The starting design is a 117-residue nanobody, modelled against a nitrogen fixation protein (possibly just one domain of it). It sits across a helical patch and the target's C-terminal tail, using all three CDRs and a little framework. All structures and binding effects here are predictions from evaluating computer-built interfaces, not measurements.

Target sequence: MTDAARPAGTPERMCPSTPASNATVFLGMITPAGRVAYVTPAVPAEVALAGLGDSDEPIESRARLAGPCVTSSCGFWTGSHCGLGARMAASYAETAPPAEETLPKCAIRRTCRWFAEQGPAACPACAHVVTDARL

Starting nanobody: EVQLVESGGGLVQTGGSLRLSCTASGSLLDFVVMGWYRQVPGTQYELVAGIVYNGDIKYEDSVKGRFTISRDNAKNTLYLQMNSLKPEDTGMYYCAGRRFLSRRYSWGQGTQVTVSS

Predicted complex (target, then binder):
């Protein structure tokens, strides 16, 4: 991934919980315990999706995917920030955010919308987020 | 545990309208998906309308153009506006959703919609 055309004054941000239809990055596999096993370096979503093959289960129940944050085009955008990221940070029960060095390595941390807005407090819940969007 | 409570069901004539409400005991921002489901007795549940956390909306074909799903995050309430109602829309309507931190759906108790000819 390159930042070849970054707008002035507005850094590009990545959503760490993106459906396959909008995903550009594979972040990791979802383990049987329901947690994300993050991988580094980043793998393009297209490559990972091809490698996982067909299944009766949606890909979002098997893999965590990331893609560009679409801000005002997202139903969780509050007008100024990602409400879902704020909610994930708020679900962290500790009174102090975790030390960053205790977090699993994450391929998008430096560009992540949730991390940019909320810091390390958003990351413990991120691993447990279930992104299977089946209705 | 989050609770979902439906209201707004009732008896209505063919061609009439109803608006269903589903109030959550917690934030709607916690949900990866939410939707309205219906069941006619003796049948399986069917999705009527759903909304995904990214804003994508899906409707069952038979309700497209007649029903509108929406939400008000400040009020923690999901809505289903039901217009041009038909007798085939009769059933028990449930609000349901799955939170980002749960593998299980949360379901309301249901609200009855009855459309008379």
């Amino acid at each position: 991934m390159t930042d070849a055309a970054r707008p002035a004054g507005t850094p590009e941000r990545m959503c760490p919980s993106t459906p396959a239809s909008n995903a550009t990055v594979f972040l990791g596999m979802i383990t049987p315990a329901g947690r994300v096993a993050y991988v580094t370096p980043a793998v393009p979503a297209e490559v990972a999706l091809a490698g996982l093959g067909d299944s009766d289960e949606p890909i979002e129940s098997r893999a965590r995917l990331a893609g560009p944050c679409v801000t005002s085009s997202c139903g969780f955008w509050t007008g100024s920030h990602c409400g879902l990221g704020a909610r994930m940070a708020a679900s962290y029960a500790e009174t102090a955010p975790p030390a960053e060095e205790t977090l699993p390595k994450c391929a998008i941390r430096r560009t992540c919308r949730w991390f940019a807005e909320q810091g390390p407090a958003a990351c413990p819940a991120c691993a447990h987020v279930v992104t299977d969007a089946r209705l | 545990e989050v609770q979902l409570v439906e209201s707004g069901g009732g008896l209505v004539q063919t061609g009439g309208s109803l608006r269903l409400s589903c109030t959550a005991s917690g934030s709607l921002l916690d949900f990866v998906v939410m939707g309205w489901y219906r069941q006619v007795p003796g049948t399986q549940y069917e999705l009527v309308a759903g909304i995904v956390y990214n804003g994508d909306i899906k409707y069952e074909d038979s309700v497209k153009g007649r029903f509108t799903i929406s939400r008000d995050n400040a009020k923690n309430t999901l809505y289903l506006q039901m217009n041009s109602l038909k007798p085939e829309d009769t059933g028990m309507y449930y609000c349901a959703g799955r939170r980002f931190l749960s593998r299980r759906y949360s379901w309301g108790q249901g609200t009855q919609v009855t459309v008379s000819s």

Numbering runs sequentially along each chain rather than following an antibody scheme, and every swap is in the nanobody. In CDR1, Ser27, Leu29 and Asp30 gather around the target's Arg87, with Asp30 forming a salt bridge. In CDR2, Tyr53 packs on target Phe76 and Leu84 and hydrogen bonds to the backbone of target Ser17. In CDR3, Phe100 lies against the target's Leu84, Met88 and Val129, with Leu101 beside it. The target's tail, Thr131 to Leu135, runs past nanobody residues including Val32, Val33, Arg98 and Tyr105.

The first candidate is L29K/D30E/L101T/S102V, and predicted affinity falls. No reliable pose emerges, so any explanation rests on the old contacts. Lys29 brings a positive charge to where leucine packs on target Phe76, Gly83 and Arg87, which could repel the arginine. Glu30 lengthens the salt-bridging side chain, Thr101 offers less surface to target His128 and Val129, and Val102 replaces a serine that only grazes the target.

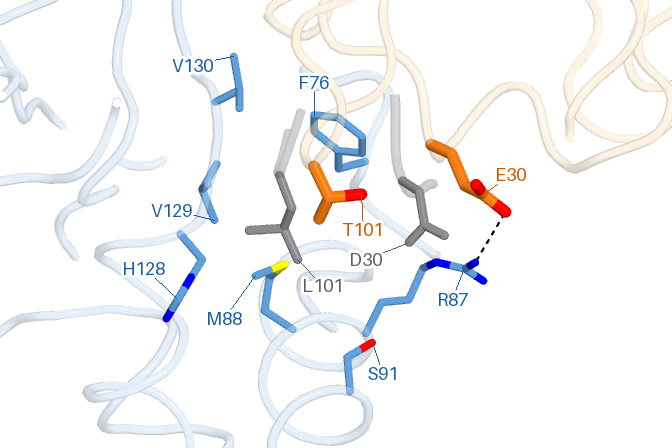
L101T and D30E near target Arg87, His128 and Val129, with old side chains in gray, new ones in orange and target residues in blue. Only one of the repeated predictions is pictured each time, with dashes for its possible hydrogen bonds; the description keeps to bonds found in a majority of the models.

With G50I/Y53T, predicted affinity drops, and the model cannot settle on a placement. Threonine probably cannot span the distance that lets Tyr53 both reach the target's Ser17 backbone and cover Phe76 and Leu84. Isoleucine also adds bulk at Gly50, a CDR2 position that just brushes target Leu135, so the blame cannot be assigned.

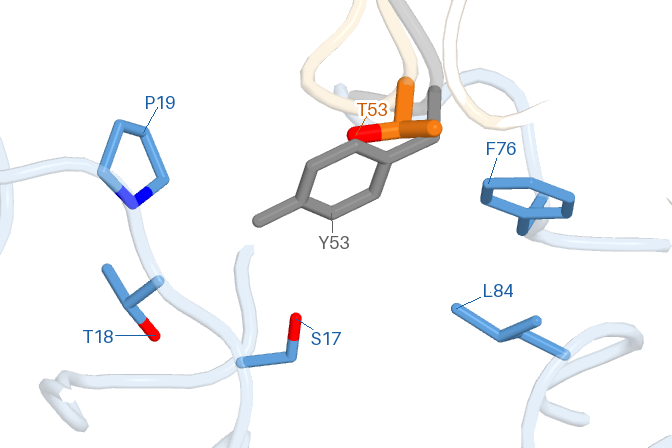
Y53T with target Ser17, Phe76 and Leu84.

L29E/I51V/R98Y/Y105H lowers predicted affinity, again without a dependable pose. Glu29 could in principle pair with target Arg87, but it gives up leucine's hydrophobic surface. In CDR3, the swaps replace Arg98 and Tyr105, which hydrogen bond to the target backbone at Asp132 and Arg134 respectively. Ile51 has little contact to lose.

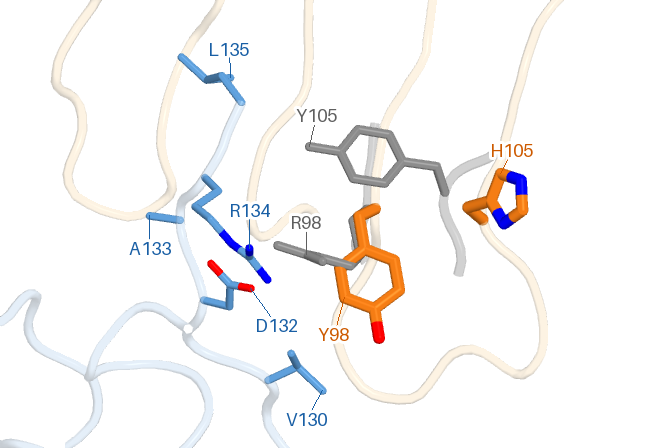
R98Y and Y105H laid onto the earlier design's pose, beside target Asp132, Arg134 and Leu135.

Next comes F100M/S102Y, for which predicted affinity falls. Methionine is hydrophobic, but its flexible chain may fill the space between target Leu84, Met88 and Val129 less well than a flat ring. Tyr102 meanwhile puts a large group close to target Val130. The pose is too uncertain to check either idea.

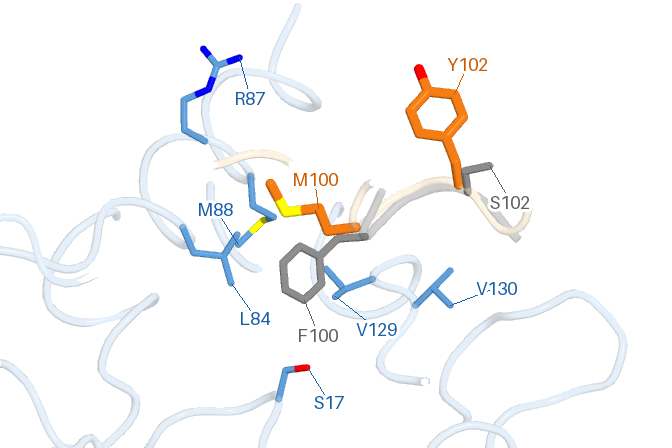
F100M and S102Y among target Leu84, Met88, Val129 and Val130.

V32Q/G50M/K58V/L101S brings a fall in predicted affinity and an unresolved binding mode. Polar side chains replace Val32, which rests on target Thr131, and Leu101, which rests on His128 and Val129. Near target Leu135, position 50 grows while framework-adjacent Lys58 shrinks. Lost hydrophobic packing is one plausible cause.

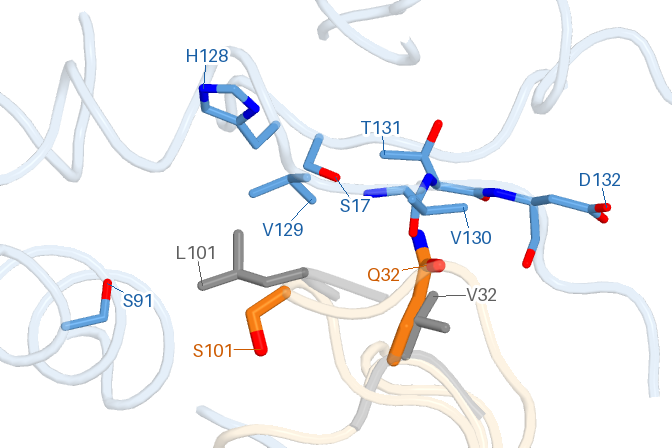
V32Q and L101S laid onto the earlier design's pose, near target His128, Val129 and Thr131.

For M34I/L101T, predicted affinity stays about level, so the starting design remains the running best. Ile34 in CDR1 skims target Leu135 just as methionine does. Thr101 keeps no consistent contact, giving up the packing on target His128 and Val129 at no clear net cost. That suggests L101T is not, by itself, what sinks the first candidate.

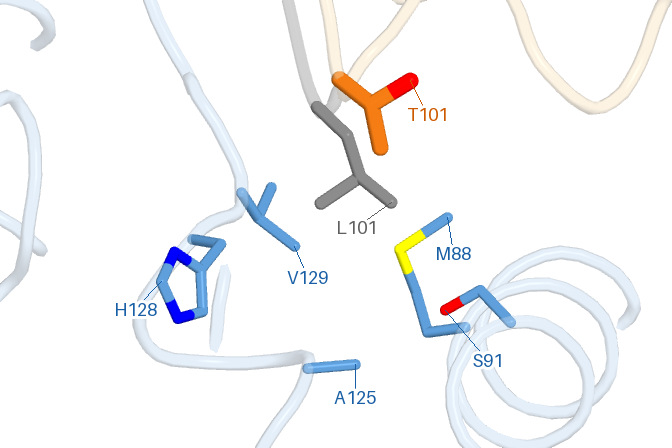
L101T with target Met88, His128 and Val129.

Under V32F/G50N, predicted affinity declines, and no convincing complex forms. Val32 sits directly against target Thr131, where a phenyl ring may be too large. Asn50 adds a polar group near target Leu135, and its effect cannot be separated out.

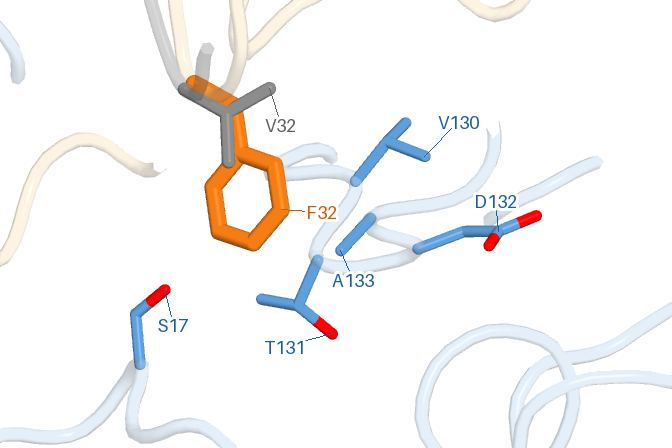
V32F beside target Thr131, Asp132 and Ala133.

V33I/R103L also sends predicted affinity down and leaves the placement uncertain. Val33 already packs on target Ala133 and Leu135, so even one more carbon might crowd the tail. Arg103 in CDR3 only grazes target Gly34 and Val130, and its contacts say little about what losing the charge does.

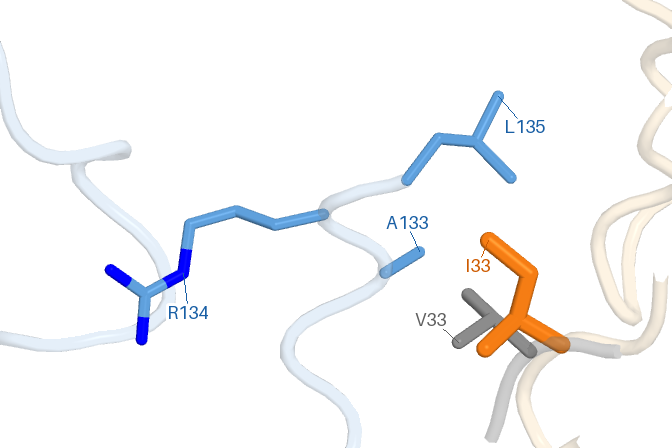
V33I against target Ala133, Arg134 and Leu135.

With V33A/S102G, predicted affinity rises, and this candidate becomes the running best. Ala33 still packs on target Ala133 and Leu135, and Gly102 still only brushes Val130. The differences appear elsewhere: Phe100 now reaches target Phe76, and Leu101 reaches Met88. In exchange, Tyr53 leaves target Leu84, Lys58 leaves Leu135, and Arg98 comes close to the like-charged target Arg134. A smaller residue under the tail and a more flexible CDR3 may let the surfaces settle together, though either swap could be responsible.

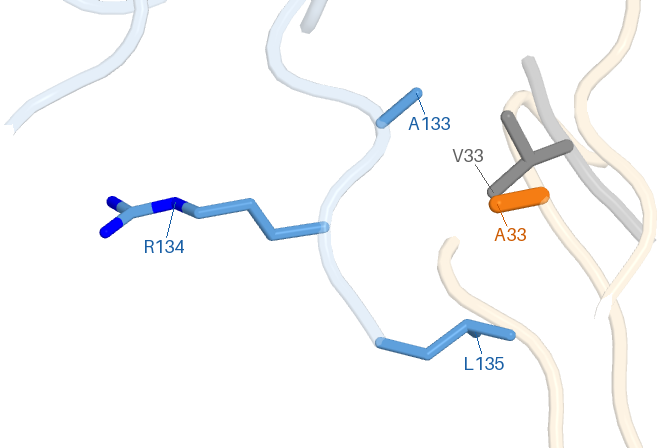
V33A against target Ala133, Arg134 and Leu135.

On that new background, L29Y/A33N/Y53F/R98Y makes predicted affinity fall sharply, with no trustworthy pose. Phe53 lacks the hydroxyl that presumably bonds to target Ser17. Tyr98 cannot keep the salt bridge that Arg98 makes with target Asp132 in the running best. Asn33 puts a larger, polar group against target Ala133 and Leu135, and Tyr29 adds bulk by Phe76 and Arg87. Any of these could contribute.

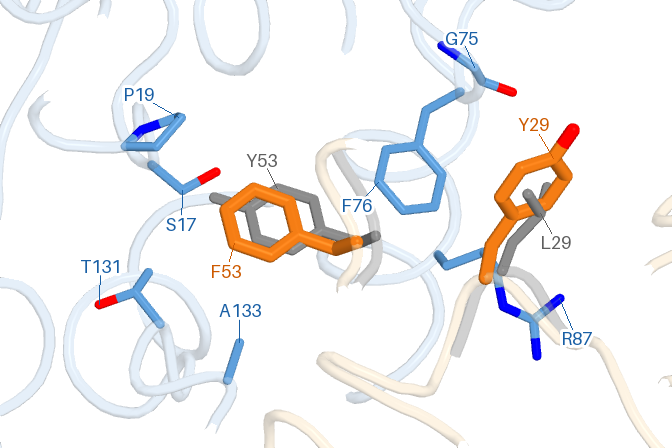
Y53F and L29Y laid onto the earlier design's pose, near target Ser17, Phe76 and Arg87.

G50D/V52T/R99K/Y105F raises predicted affinity substantially and takes over as the running best, keeping Ala33 and Gly102. The swapped residues themselves do little that is visible. Asp50 only skims target Leu135, Thr52 packs on Ala133 as valine does, and neither Lys99 nor Phe105 holds a steady contact, although Tyr105 rested on Leu135.

Around them, Tyr53 gains packing on target Thr131, Arg98 on Leu135 and Arg103 on Val130. Arg98 loses its salt bridge and backbone hydrogen bond to target Asp132, and framework Tyr37 loses its hydrogen bond to the Leu135 backbone. The tail seems to be reseated, but these contacts do not account for so large a gain. Asp50 also shows that the earlier losses involving position 50 do not mean glycine is required there.

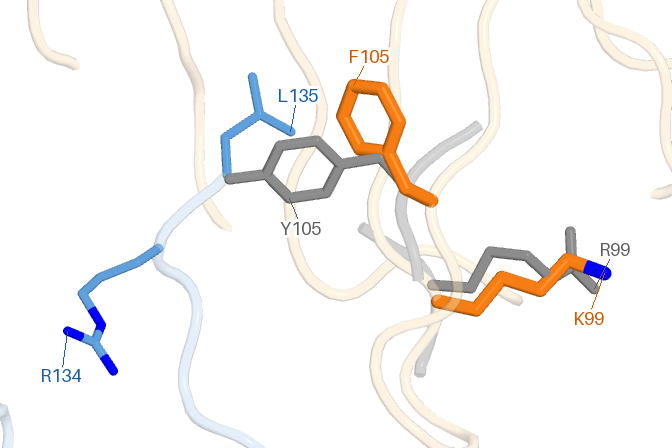
Y105F and R99K with target Arg134 and Leu135.

Predicted affinity drops steeply with S27A/F31R/V32I/F100V, and the pose is undetermined. Phe100 now packs on target Phe76, Leu84, Val129 and Thr131, a spread that valine is unlikely to cover. In CDR1, Ala27 removes a hydroxyl beside target Arg87, Arg31 introduces a charge near Phe76, and Ile32 enlarges the residue lying on Thr131 and Ala133.

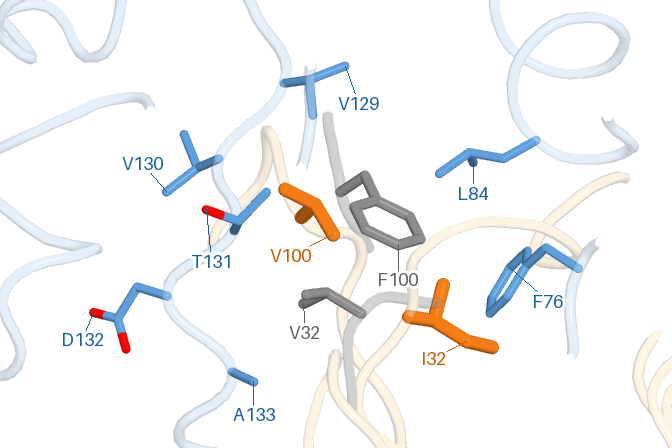
F100V and V32I laid onto the earlier design's pose, near target Phe76, Leu84, Val129 and Thr131.

A33W/F100R likewise produces a large fall in predicted affinity, and the model finds no clear way to dock it. Tryptophan probably overfills the space by target Ala133 and Leu135, while arginine places a charge in the largely hydrophobic site that Phe100 occupies.

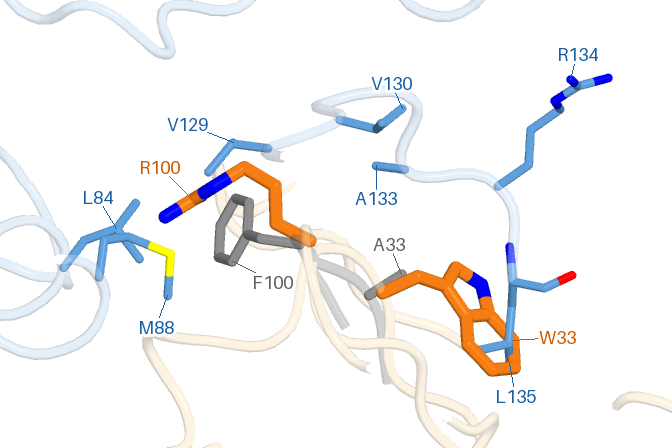
F100R and A33W laid onto the earlier design's pose, near target Leu84, Val129, Ala133 and Leu135.

For S27D/V32I/M34L/F100M, predicted affinity falls a long way. This time there is a pose to inspect, and Asp27 even gains a salt bridge to target Arg87. Ile32 keeps valine's partners, and Leu34 stays peripheral. Met100 retains the backbone hydrogen bond to target Val130 and most of the packing, but loses Thr131. Elsewhere, Ala33 comes off target Ala133, Tyr53 off Thr131 and Asn54 off Pro19. The fit appears to loosen, perhaps through Ile32 or Met100, and the added charge pair does not make up for it.

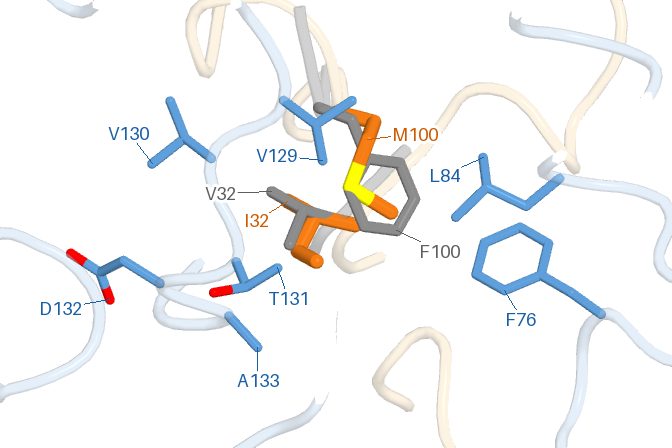
F100M and V32I among target Phe76, Leu84, Val129, Thr131 and Ala133.

S27R/V32I/A96L/L101V cuts predicted affinity heavily and yields no credible pose. Arg27 would face target Arg87 with a like charge. Val101 shortens a leucine that now touches target Met88, Ala125, His128 and Val129, while Leu96 adds bulk at the base of CDR3 near Leu135. Ile32 again features in a large loss, but it is never tested alone.

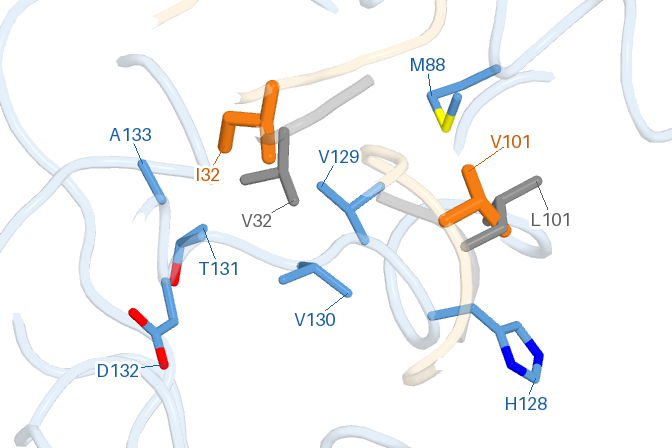
L101V and V32I laid onto the earlier design's pose, near target Met88, His128, Val129 and Thr131.

The overall best is therefore V33A/G50D/V52T/R99K/S102G/Y105F, with a confidently modelled interface and predicted affinity far above the start.

Its sequence: EVQLVESGGGLVQTGGSLRLSCTASGSLLDFVAMGWYRQVPGTQYELVADITYNGDIKYEDSVKGRFTISRDNAKNTLYLQMNSLKPEDTGMYYCAGRKFLGRRFSWGQGTQVTVSS

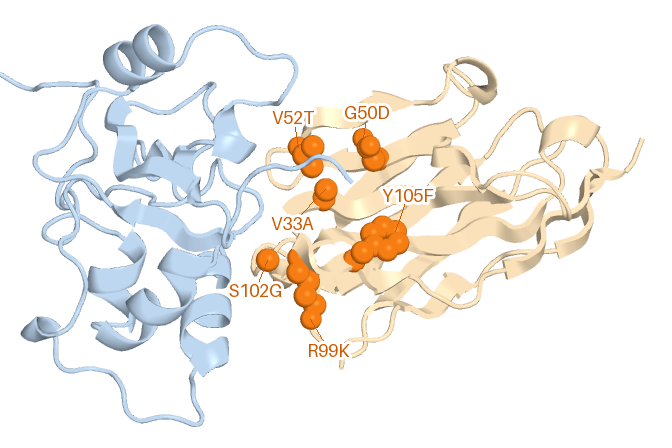
The whole final complex, with the target in pale blue, the nanobody in pale orange and side chains that differ from the start as orange spheres.

For this target, the predictions favor an aromatic anchor at nanobody position 100. Phenylalanine there covers target Phe76, Leu84, Val129 and Thr131 while its backbone bonds to Val130, and every candidate replacing it loses ground. Leu101 extends that hydrophobic patch, though threonine is tolerated in one background. They also favor Tyr53, bonded to the target's Ser17 backbone and packed on Pro19, Phe76 and Thr131, along with hydrophobic Leu29 and acidic Asp30 at target Arg87.

Along the target's tail, the favored nanobody residues are compact: Val32, Ala33 and Thr52 against Ala133, with Gly102 making a backbone hydrogen bond to target His128. Nanobody Tyr37, Leu47 and Arg98 surround target Leu135, and Arg103 ends up supplying the salt bridge to target Asp132. Asp50, Lys99 and Phe105 belong to the best combination without a clear individual role.

The predictions argue against extra bulk at positions 32 and 33, positive charge facing target Arg87, and giving up the rings at 53 or 100. Since every candidate combines swaps, these are patterns across the series rather than isolated effects.